# Substitutions in an antibody Fv designed against an AraC-type domain

The target is an AraC-type arabinose-binding/dimerisation domain-containing protein from a marine sediment metagenome, possibly a single domain of it.

Target sequence: MSEKSLYFIVPIDLAKKRTTSSPHEFSTTKDYLFVLSLTGTAEISINNGDFFSLQAGMRILLEKDERKNIEITNNSQPGKCLTVFLGTRGKCESALSG

Starting Fv, heavy and light variable domains: VH: QVQLVQSGAEVKKPGSSVKVSCKASGGTFSEYDISWVRQAPGQGLEWMGGIDPEYGDTNYAQKFQGRVTITADESTSTAYMELSSLRSEDTAVYYCAREWDYVGVLLGLDIWGQGTMVTVSS VL: DIQMTQSPSTLSASVGDRVTITCRASQSISDRLAWYQQKPGKAPKLLIYKASTLESGVPSRFSGSGSGTEFTLTISSLQPDDFATYYCQQIRSAPLTFGGGTKVEIK

Predicted complex (target, then binder):
């Protein structure tokens, strides 16, 4: 069985408006989410929870049941981007510092 | 300050189509999504679908999928809802409403059009 | 699809009464719930968003509570202007479904 990637770097273009009825939605097997950069504004919900504002440098540890329904919303923001790092804590901290 | 003004009442025969307009004024038309909601006489509110006016993306309730078409024209700040293959149970007041949000997180339908009565009878 | 069950369907009350209307979601919607008031021949009017936050201009006798699957709208002391039909709506995900409505009538 081949091993999946240690981490993903996911750029999310914020030009198109995303609402709670049509969010940027994903699941992950990773336990660590890091906001590498955010040049605009965006909100995140984890596991169908409340929405809260993302900020660059924000670190989120994901419990096993929190990895299934991650949703991101944003206003229309041409030229703005959100870049998210998804990885395994520990291994990813070494990769980010290197 | 934003107002939504809908087209007038319509009387239609079964099997035909109806197209209701919703003209926005007092704001930037493409900043907010538009919902369409209907209400049969003496009945509750029923969400039909919505549109992102900037990109033209739509979302429809399953009940109306295949019969409803929602469109928007940015140049006239007008959204449209067209319902085809009309039946008597489609007799209702049809509303457009602005989807109010904070950074994409929906809060509610804060501004409503006055409603358009559509009567389907032979 | 998320189903919204609203109760009661009709409620008879007198001016001054405390009125409570409930709304139940078929799955968790967090605090993504709005309440509307509708009078005959008029469009609905947004009363409450985020389950408990009053819209501008709404009298303080209105309040909302709840999170997850169970929500309530309370009118602490019913006024003549409050005889209307009230709807909840989940706005967590499309389709943005409404409850069946509660008609508040004069006793």
């Amino acid at each position: 069985m081949s091993e999946k990637s240690l981490y993903f770097i996911v750029p999310i273009d914020l030009a198109k408006k995303r609402t709670t009825s049509s969010p940027h939605e994903f699941s992950t097997t990773k336990d660590y989410l890091f906001v590498l950069s955010l040049t605009g504004t965006a909100e995140i919900s984890i596991n169908n929870g409340d929405f809260f504002s993302l900020q660059a440098g924000m670190r989120i540890l994901l419990e096993k049941d929190e990895r299934k329904n991650i949703e991101i919303t944003n206003n229309s923001q041409p030229g703005k981007c959100l870049t998210v790092f998804l990885g395994t804590r520990g291994k990813c901290e070494s990769a980010l510092s290197g | 300050q934003v107002q939504l003004v809908q087209s007038g009442a319509e009387v239609k025969k079964p099997g035909s189509s109806v197209k209701v307009s919703c003209k926005a004024s007092g704001g930037t038309f493409s900043e907010y999504d538009i919902s369409w909601v209907r209400q049969a006489p003496g009945q509750g509110l029923e969400w039909m679908g919505g549109i992102d006016p900037e990109y033209g993306d739509t979302n429809y309730a399953q009940k109306f999928q295949g019969r409803v078409t929602i469109t928007a024209d940015e140049s006239t700040s007008t959204a449209y809802m067209e319902l085809s293959s009309l039946r008597s149970e489609d007799t209702a007041v049809y509303y457009c409403a602005r989807e109010w949000d904070y950074v994409g997180v929906l809060l509610g339908l804060d501004i409503w059009g006055q409603g358009t009565m559509v009567t389907v009878s032979s | 699809d998320i189903q919204m069950t609203q109760s009661p369907s009709t409620l008879s009350a007198s001016v001054g009464d405390r009125v409570t209307i409930t709304c139940r979601a078929s799955q968790s919607i967090s605090d993504r719930l709005a309440w509307y008031q509708q009078k005959p021949g008029k469009a609905p009017k947004l009363l409450i968003y985020k389950a408990s936050t009053l819209e501008s201009g709404v009298p303080s006798r209105f309040s909302g509570s709840g999170s997850g699957t169970e929500f309530t709208l309370t009118i602490s002391s019913l006024q003549p202007d409050d005889f209307a039909t009230y709807y909840c709506q989940q706005i967590r995900s499309a389709p943005l479904t409404f409850g069946g409505g509660t008609k508040v009538e004069i006793k």

The site includes a loop running from Lys16 to Ser21, strand residues such as Glu43, Ser45, Glu71, Thr73 and Asn74, and a loop carrying Asn48, Asp50 and Phe51. Binder residues take the prefix H: (heavy) or L: (light), target residues take none, and numbering is sequential along each chain. All structures and binding effects described here are predicted by computation, not measured in a laboratory. Each variant is compared with the reference, the best design up to that point.

## 1. H:p.Glu99Lys

H:p.Glu99Lys is predicted to be very harmful. The original glutamate in CDR-H3 only grazes Ser21, and the variant cannot be placed reliably on the target. So slight a contact does not explain the loss, although the charge reversal may disturb the binder's own loop.

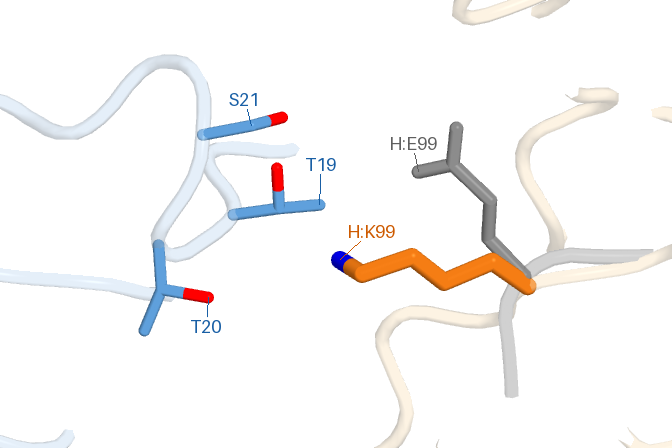
H:p.Glu99Lys overlaid on the reference pose, with the old side chain in gray, the new one in orange and target residues Thr19, Thr20 and Ser21 in blue. In every panel, a dashed line is a polar contact in that particular model; the discussion ignores those that don't recur across predictions.

## 2. L:p.Arg92Tyr

In CDR-L3, L:p.Arg92Tyr is predicted to be strongly harmful. The arginine forms a salt bridge with Glu71, hydrogen-bonds to Ser45 and rests against Asn48 and Phe51. No dependable pose emerges with tyrosine, which could offer packing but lacks the charge to pair with Glu71.

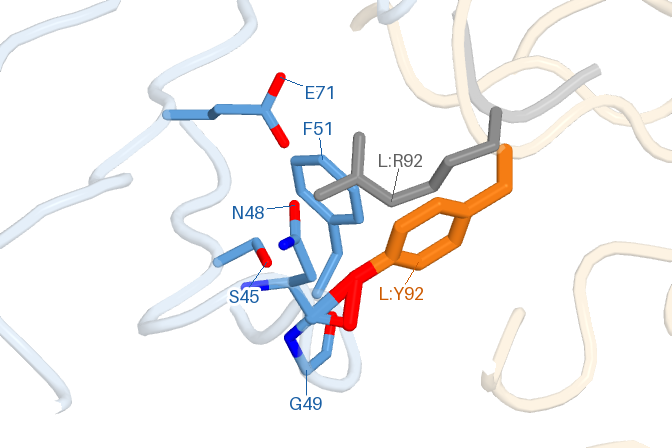
L:p.Arg92Tyr with Ser45, Asn48, Phe51 and Glu71.

## 3. H:p.Gly104Pro

The prediction for H:p.Gly104Pro is very harmful. This CDR-H3 glycine makes a backbone-to-backbone hydrogen bond with Thr20, while the variant's placement is uncertain. Proline restricts the backbone and has no amide hydrogen, and either property could upset such a close approach.

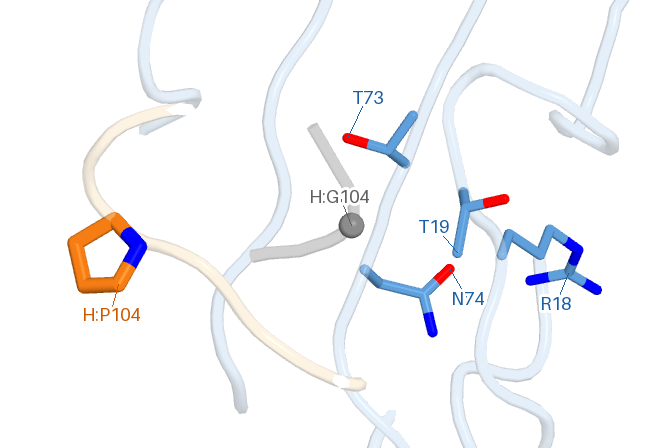
H:p.Gly104Pro overlaid on the reference pose, with Arg18, Thr19, Thr73 and Asn74.

## 4. H:p.Val103Leu

H:p.Val103Leu is predicted to be harmful. The CDR-H3 valine lies against Thr41, Ala42, Glu43 and Asn74, and its backbone hydrogen-bonds to Thr73 and Asn74. Leucine yields no trustworthy pose. Both residues are hydrophobic, so valine's shorter, beta-branched shape probably matters.

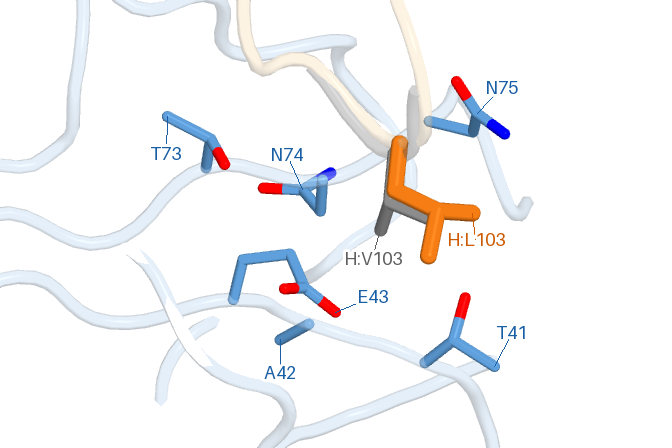
H:p.Val103Leu with Thr41, Ala42, Glu43, Thr73 and Asn74.

## 5. H:p.Tyr102His + L:p.Ser30Lys

Together, H:p.Tyr102His + L:p.Ser30Lys are predicted to be highly harmful. In the reference, the CDR-H3 tyrosine leans on Glu43 and the CDR-L1 serine hydrogen-bonds to Asp50. The variant has no well-defined pose, so there is no evidence that lysine pairs with Asp50. Either the smaller ring or the long charged side chain could be responsible.

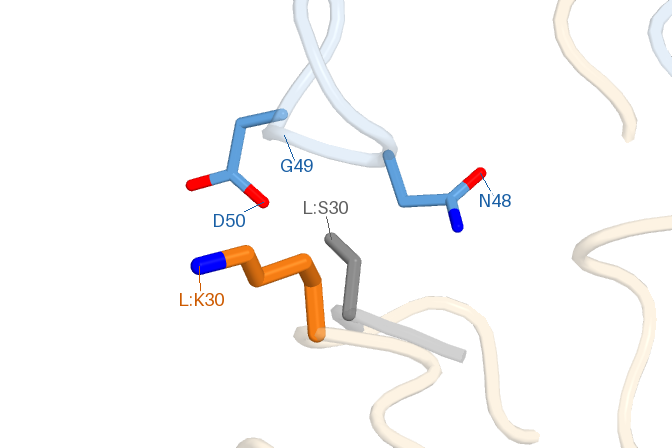
L:p.Ser30Lys with Asn48, Gly49 and Asp50.

## 6. H:p.Gly104His

A strongly harmful effect is predicted for H:p.Gly104His. Glycine's backbone bond to Thr20 gives way to an uncertain pose. Histidine keeps the amide hydrogen that proline lacks, which suggests that the position depends on glycine's small size or flexibility.

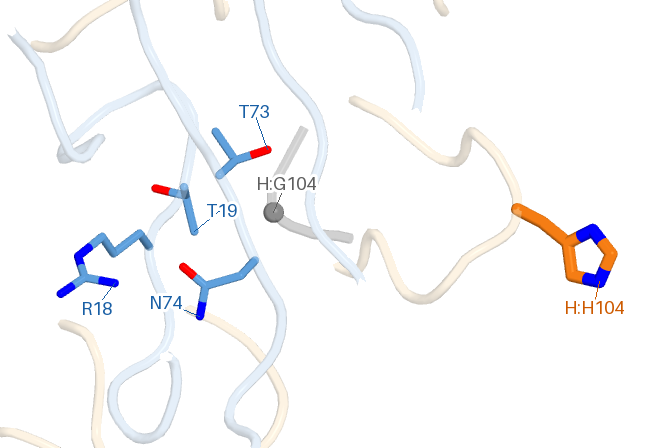
H:p.Gly104His overlaid on the reference pose, with Arg18, Thr19, Thr73 and Asn74.

## 7. H:p.Val103Leu + H:p.Gly104Asp

The pair H:p.Val103Leu + H:p.Gly104Asp is predicted to be harmful. It alters the segment whose backbone bonds to Thr20, Thr73 and Asn74, and no reliable pose results. The penalty is milder than with proline or histidine at H:104. Aspartate might gain some compensation from nearby Arg18, but its own effect is not isolated.

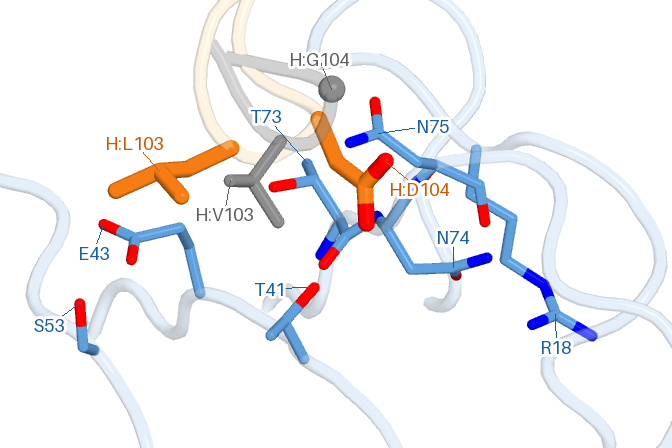
H:p.Val103Leu + H:p.Gly104Asp overlaid on the reference pose, with Arg18, Thr41, Glu43, Thr73 and Asn74.

## 8. L:p.Ser30Ala + L:p.Ile91Leu

L:p.Ser30Ala + L:p.Ile91Leu is predicted to be helpful. In CDR-L1, alanine gives up serine's hydrogen bond to Asp50 and only brushes that residue. In CDR-L3, leucine keeps isoleucine's backbone hydrogen bond to Thr20. These contacts do not account for the gain, and neither substitution can be credited alone. Both enter the reference.

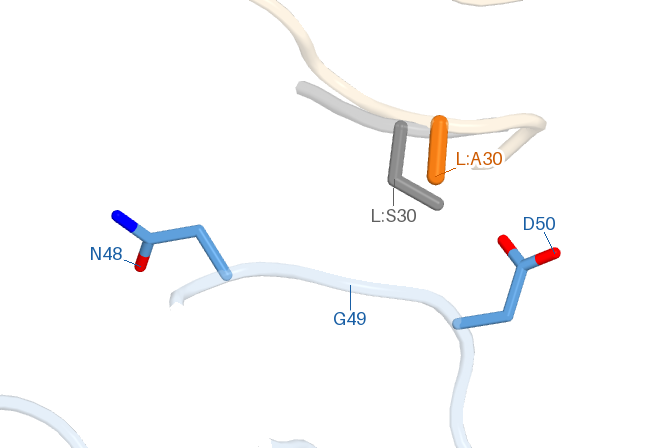
L:p.Ser30Ala with Asn48, Gly49 and Asp50.

## 9. H:p.Asp33Asn

In CDR-H1, H:p.Asp33Asn is predicted to be helpful and is carried forward. Aspartate makes marginal contact with Thr19, and asparagine with Lys17 and Thr19, while H:Glu31 loses its backbone hydrogen bond to Lys17. The contacts offer no clear reason for the gain. Removing a charge from the acid-rich heavy-chain loops may ease repulsion within the binder.

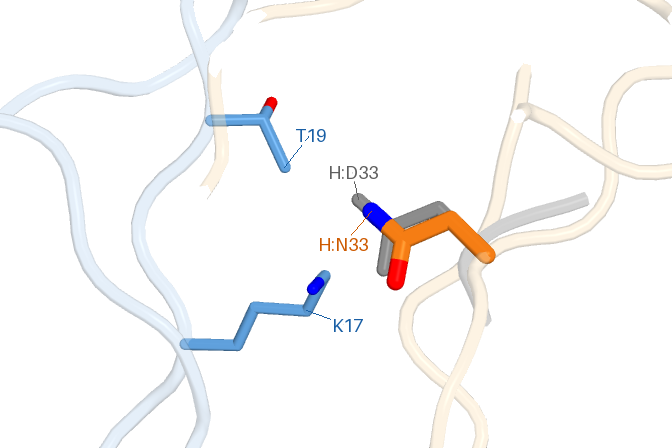
H:p.Asp33Asn with Lys17 and Thr19.

## 10. L:p.Asp31Asn

L:p.Asp31Asn is predicted to be harmless, with no appreciable gain. The CDR-L1 aspartate sits near the like-charged Asp50, which asparagine merely skims. The apparent repulsion therefore seems to cost little, and the reference keeps L:Asp31.

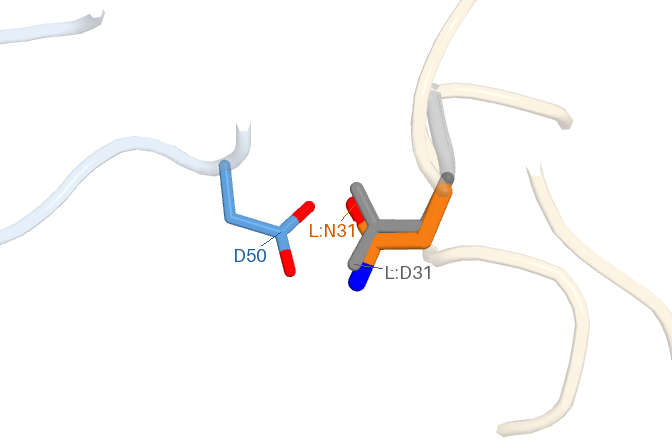
L:p.Asp31Asn with Asp50.

## 11. H:p.Asn59Asp

A harmful effect is predicted for H:p.Asn59Asp in CDR-H2. Both residues touch Ser21 only lightly, so the contacts leave the result unexplained. Aspartate adds a negative charge and removes a hydrogen-bond donor, either of which may be unfavorable here.

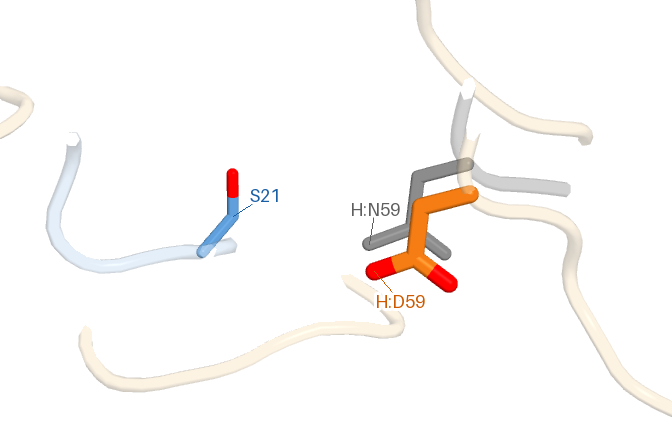
H:p.Asn59Asp with Ser21.

## 12. H:p.Gly104Lys + H:p.Leu106Tyr

In combination, H:p.Gly104Lys + H:p.Leu106Tyr are predicted to be very harmful. Both original CDR-H3 residues bond to Thr20 through the backbone, and the leucine also lies against Thr19. The variant cannot be positioned with confidence. Crowding at H:104 would fit the earlier variants, but the bulkier tyrosine may contribute.

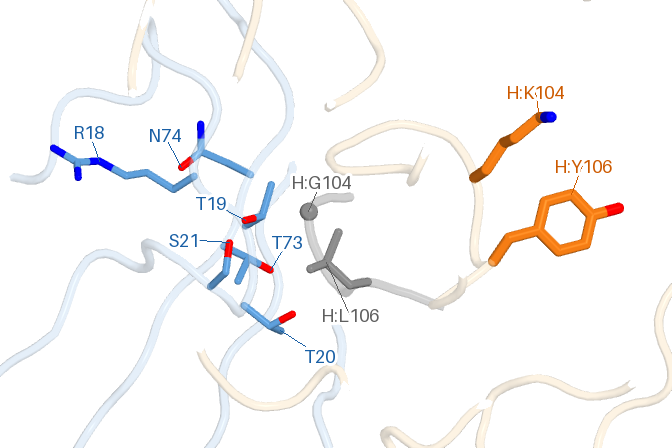
H:p.Gly104Lys + H:p.Leu106Tyr overlaid on the reference pose, with Arg18, Thr19, Thr20, Ser21, Thr73 and Asn74.

## 13. H:p.Asn33Arg

The prediction for H:p.Asn33Arg is neutral, so asparagine stays. Where asparagine grazes Lys17 and Thr19, arginine packs against Thr19 and hydrogen-bonds to Ser21, and the H:Glu31 backbone bond to Lys17 returns. Since these added contacts bring no net benefit, the absence of aspartate may be what counts at H:33.

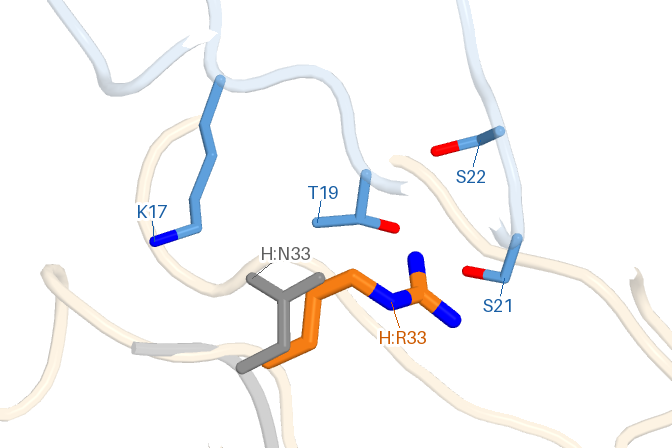
H:p.Asn33Arg with Lys17, Thr19, Ser21 and Ser22.

## 14. L:p.Ser28Thr

L:p.Ser28Thr is predicted to be harmless but no improvement, and is not kept. The CDR-L1 serine has a backbone hydrogen bond to Asn48, whereas threonine makes only glancing contact. That bond appears to contribute little.

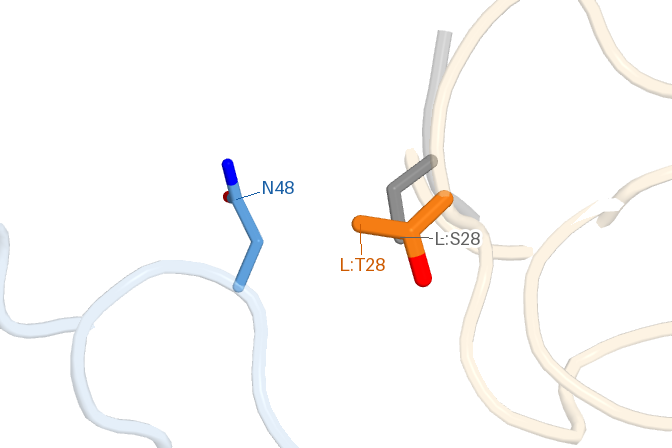
L:p.Ser28Thr with Asn48.

## 15. L:p.Ser93Leu

In CDR-L3, L:p.Ser93Leu is predicted to be harmful. Serine just reaches Thr20, while leucine finds no lasting contact, and neighboring L:Arg92 loses its packing against Asn48. The larger hydrophobic side chain may shift the loop while offering nothing in return.

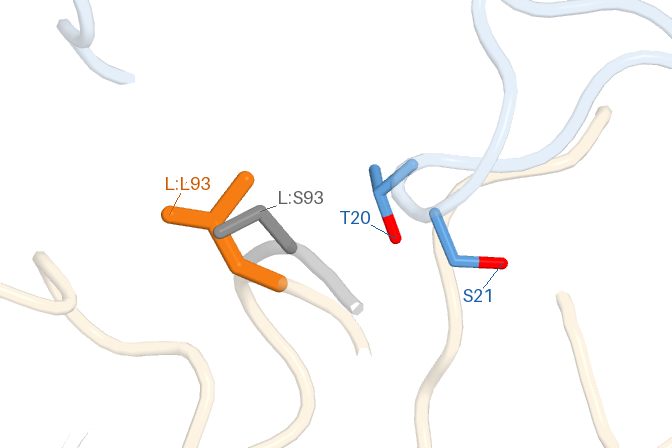
L:p.Ser93Leu with Thr20 and Ser21.

## 16. H:p.Val105Gln

H:p.Val105Gln is predicted to be severely harmful. The CDR-H3 valine fits against Thr20, Glu43 and Phe51, and glutamine retains only Thr20 and Phe51. H:Val103 also loses its packing on Thr41 and Ala42, and H:Glu54 its hydrogen bond to Ser76. A regained H:Glu31 backbone bond to Lys17 and a new bond from L:Arg92 to the Asn48 backbone do not compensate. The longer, polar side chain probably unseats the loop.

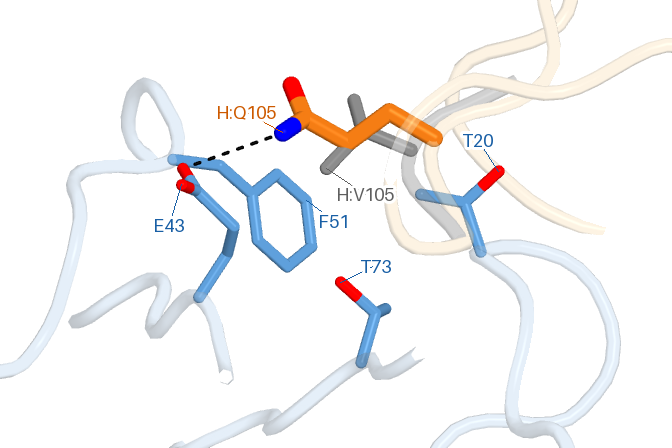
H:p.Val105Gln with Thr20, Glu43, Phe51 and Thr73.

## 17. L:p.Arg32Leu

L:p.Arg32Leu is predicted to be very helpful and joins the reference. The CDR-L1 arginine has no persistent target contact, whereas leucine packs against Phe51. The gain plausibly comes from replacing a charged side chain with a hydrophobic one beside an aromatic residue already contacted by H:Val105 and L:Arg92.

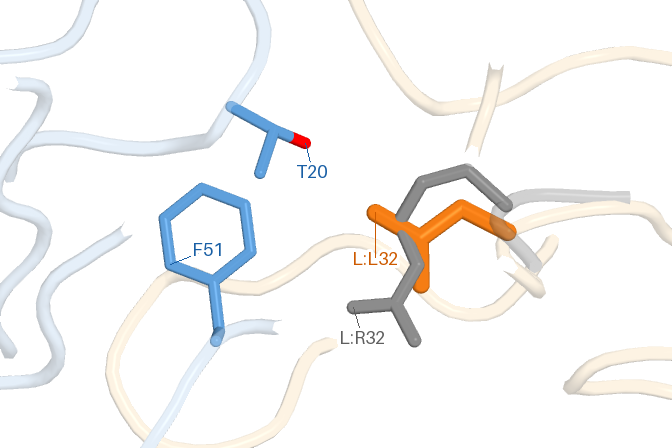
L:p.Arg32Leu with Thr20 and Phe51.

## Final design and what the target favors

The best design carries H:p.Asp33Asn + L:p.Ser30Ala + L:p.Arg32Leu + L:p.Ile91Leu. It is predicted to be far better than the start, and its interface is modelled with confidence.

Final sequence: VH: QVQLVQSGAEVKKPGSSVKVSCKASGGTFSEYNISWVRQAPGQGLEWMGGIDPEYGDTNYAQKFQGRVTITADESTSTAYMELSSLRSEDTAVYYCAREWDYVGVLLGLDIWGQGTMVTVSS VL: DIQMTQSPSTLSASVGDRVTITCRASQSIADLLAWYQQKPGKAPKLLIYKASTLESGVPSRFSGSGSGTEFTLTISSLQPDDFATYYCQQLRSAPLTFGGGTKVEIK

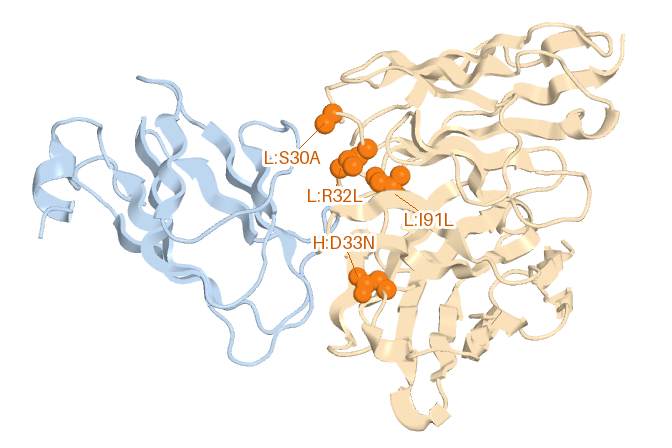
The final complex, with the target in pale blue, the binder in pale orange and the side chains that differ from the start as orange spheres.

The predictions favor a compact CDR-H3 whose backbone bonds to Thr20, Thr73 and Asn74, with glycine at H:104 between small hydrophobic valines at H:103 and H:105. On the light chain they favor leucine at L:32 against Phe51, and arginine at L:92 to reach Glu71, Ser45 and Asn48. The modelled interface also pairs H:Asp57 with Lys16 and H:Asp101 with Lys17, although no variant tests these salt bridges.

At lightly contacting positions, the predictions prefer asparagine or arginine to aspartate at H:33, and asparagine to aspartate at H:59. They support L:Ala30 and L:Leu91 as a pair. They argue against larger residues from H:103 to H:105, lysine at H:99, tyrosine at L:92 and leucine at L:93. Extra hydrogen bonds alone do not ensure a predicted gain, and the largest improvement comes with hydrophobic packing on Phe51 while CDR-H3 is left intact.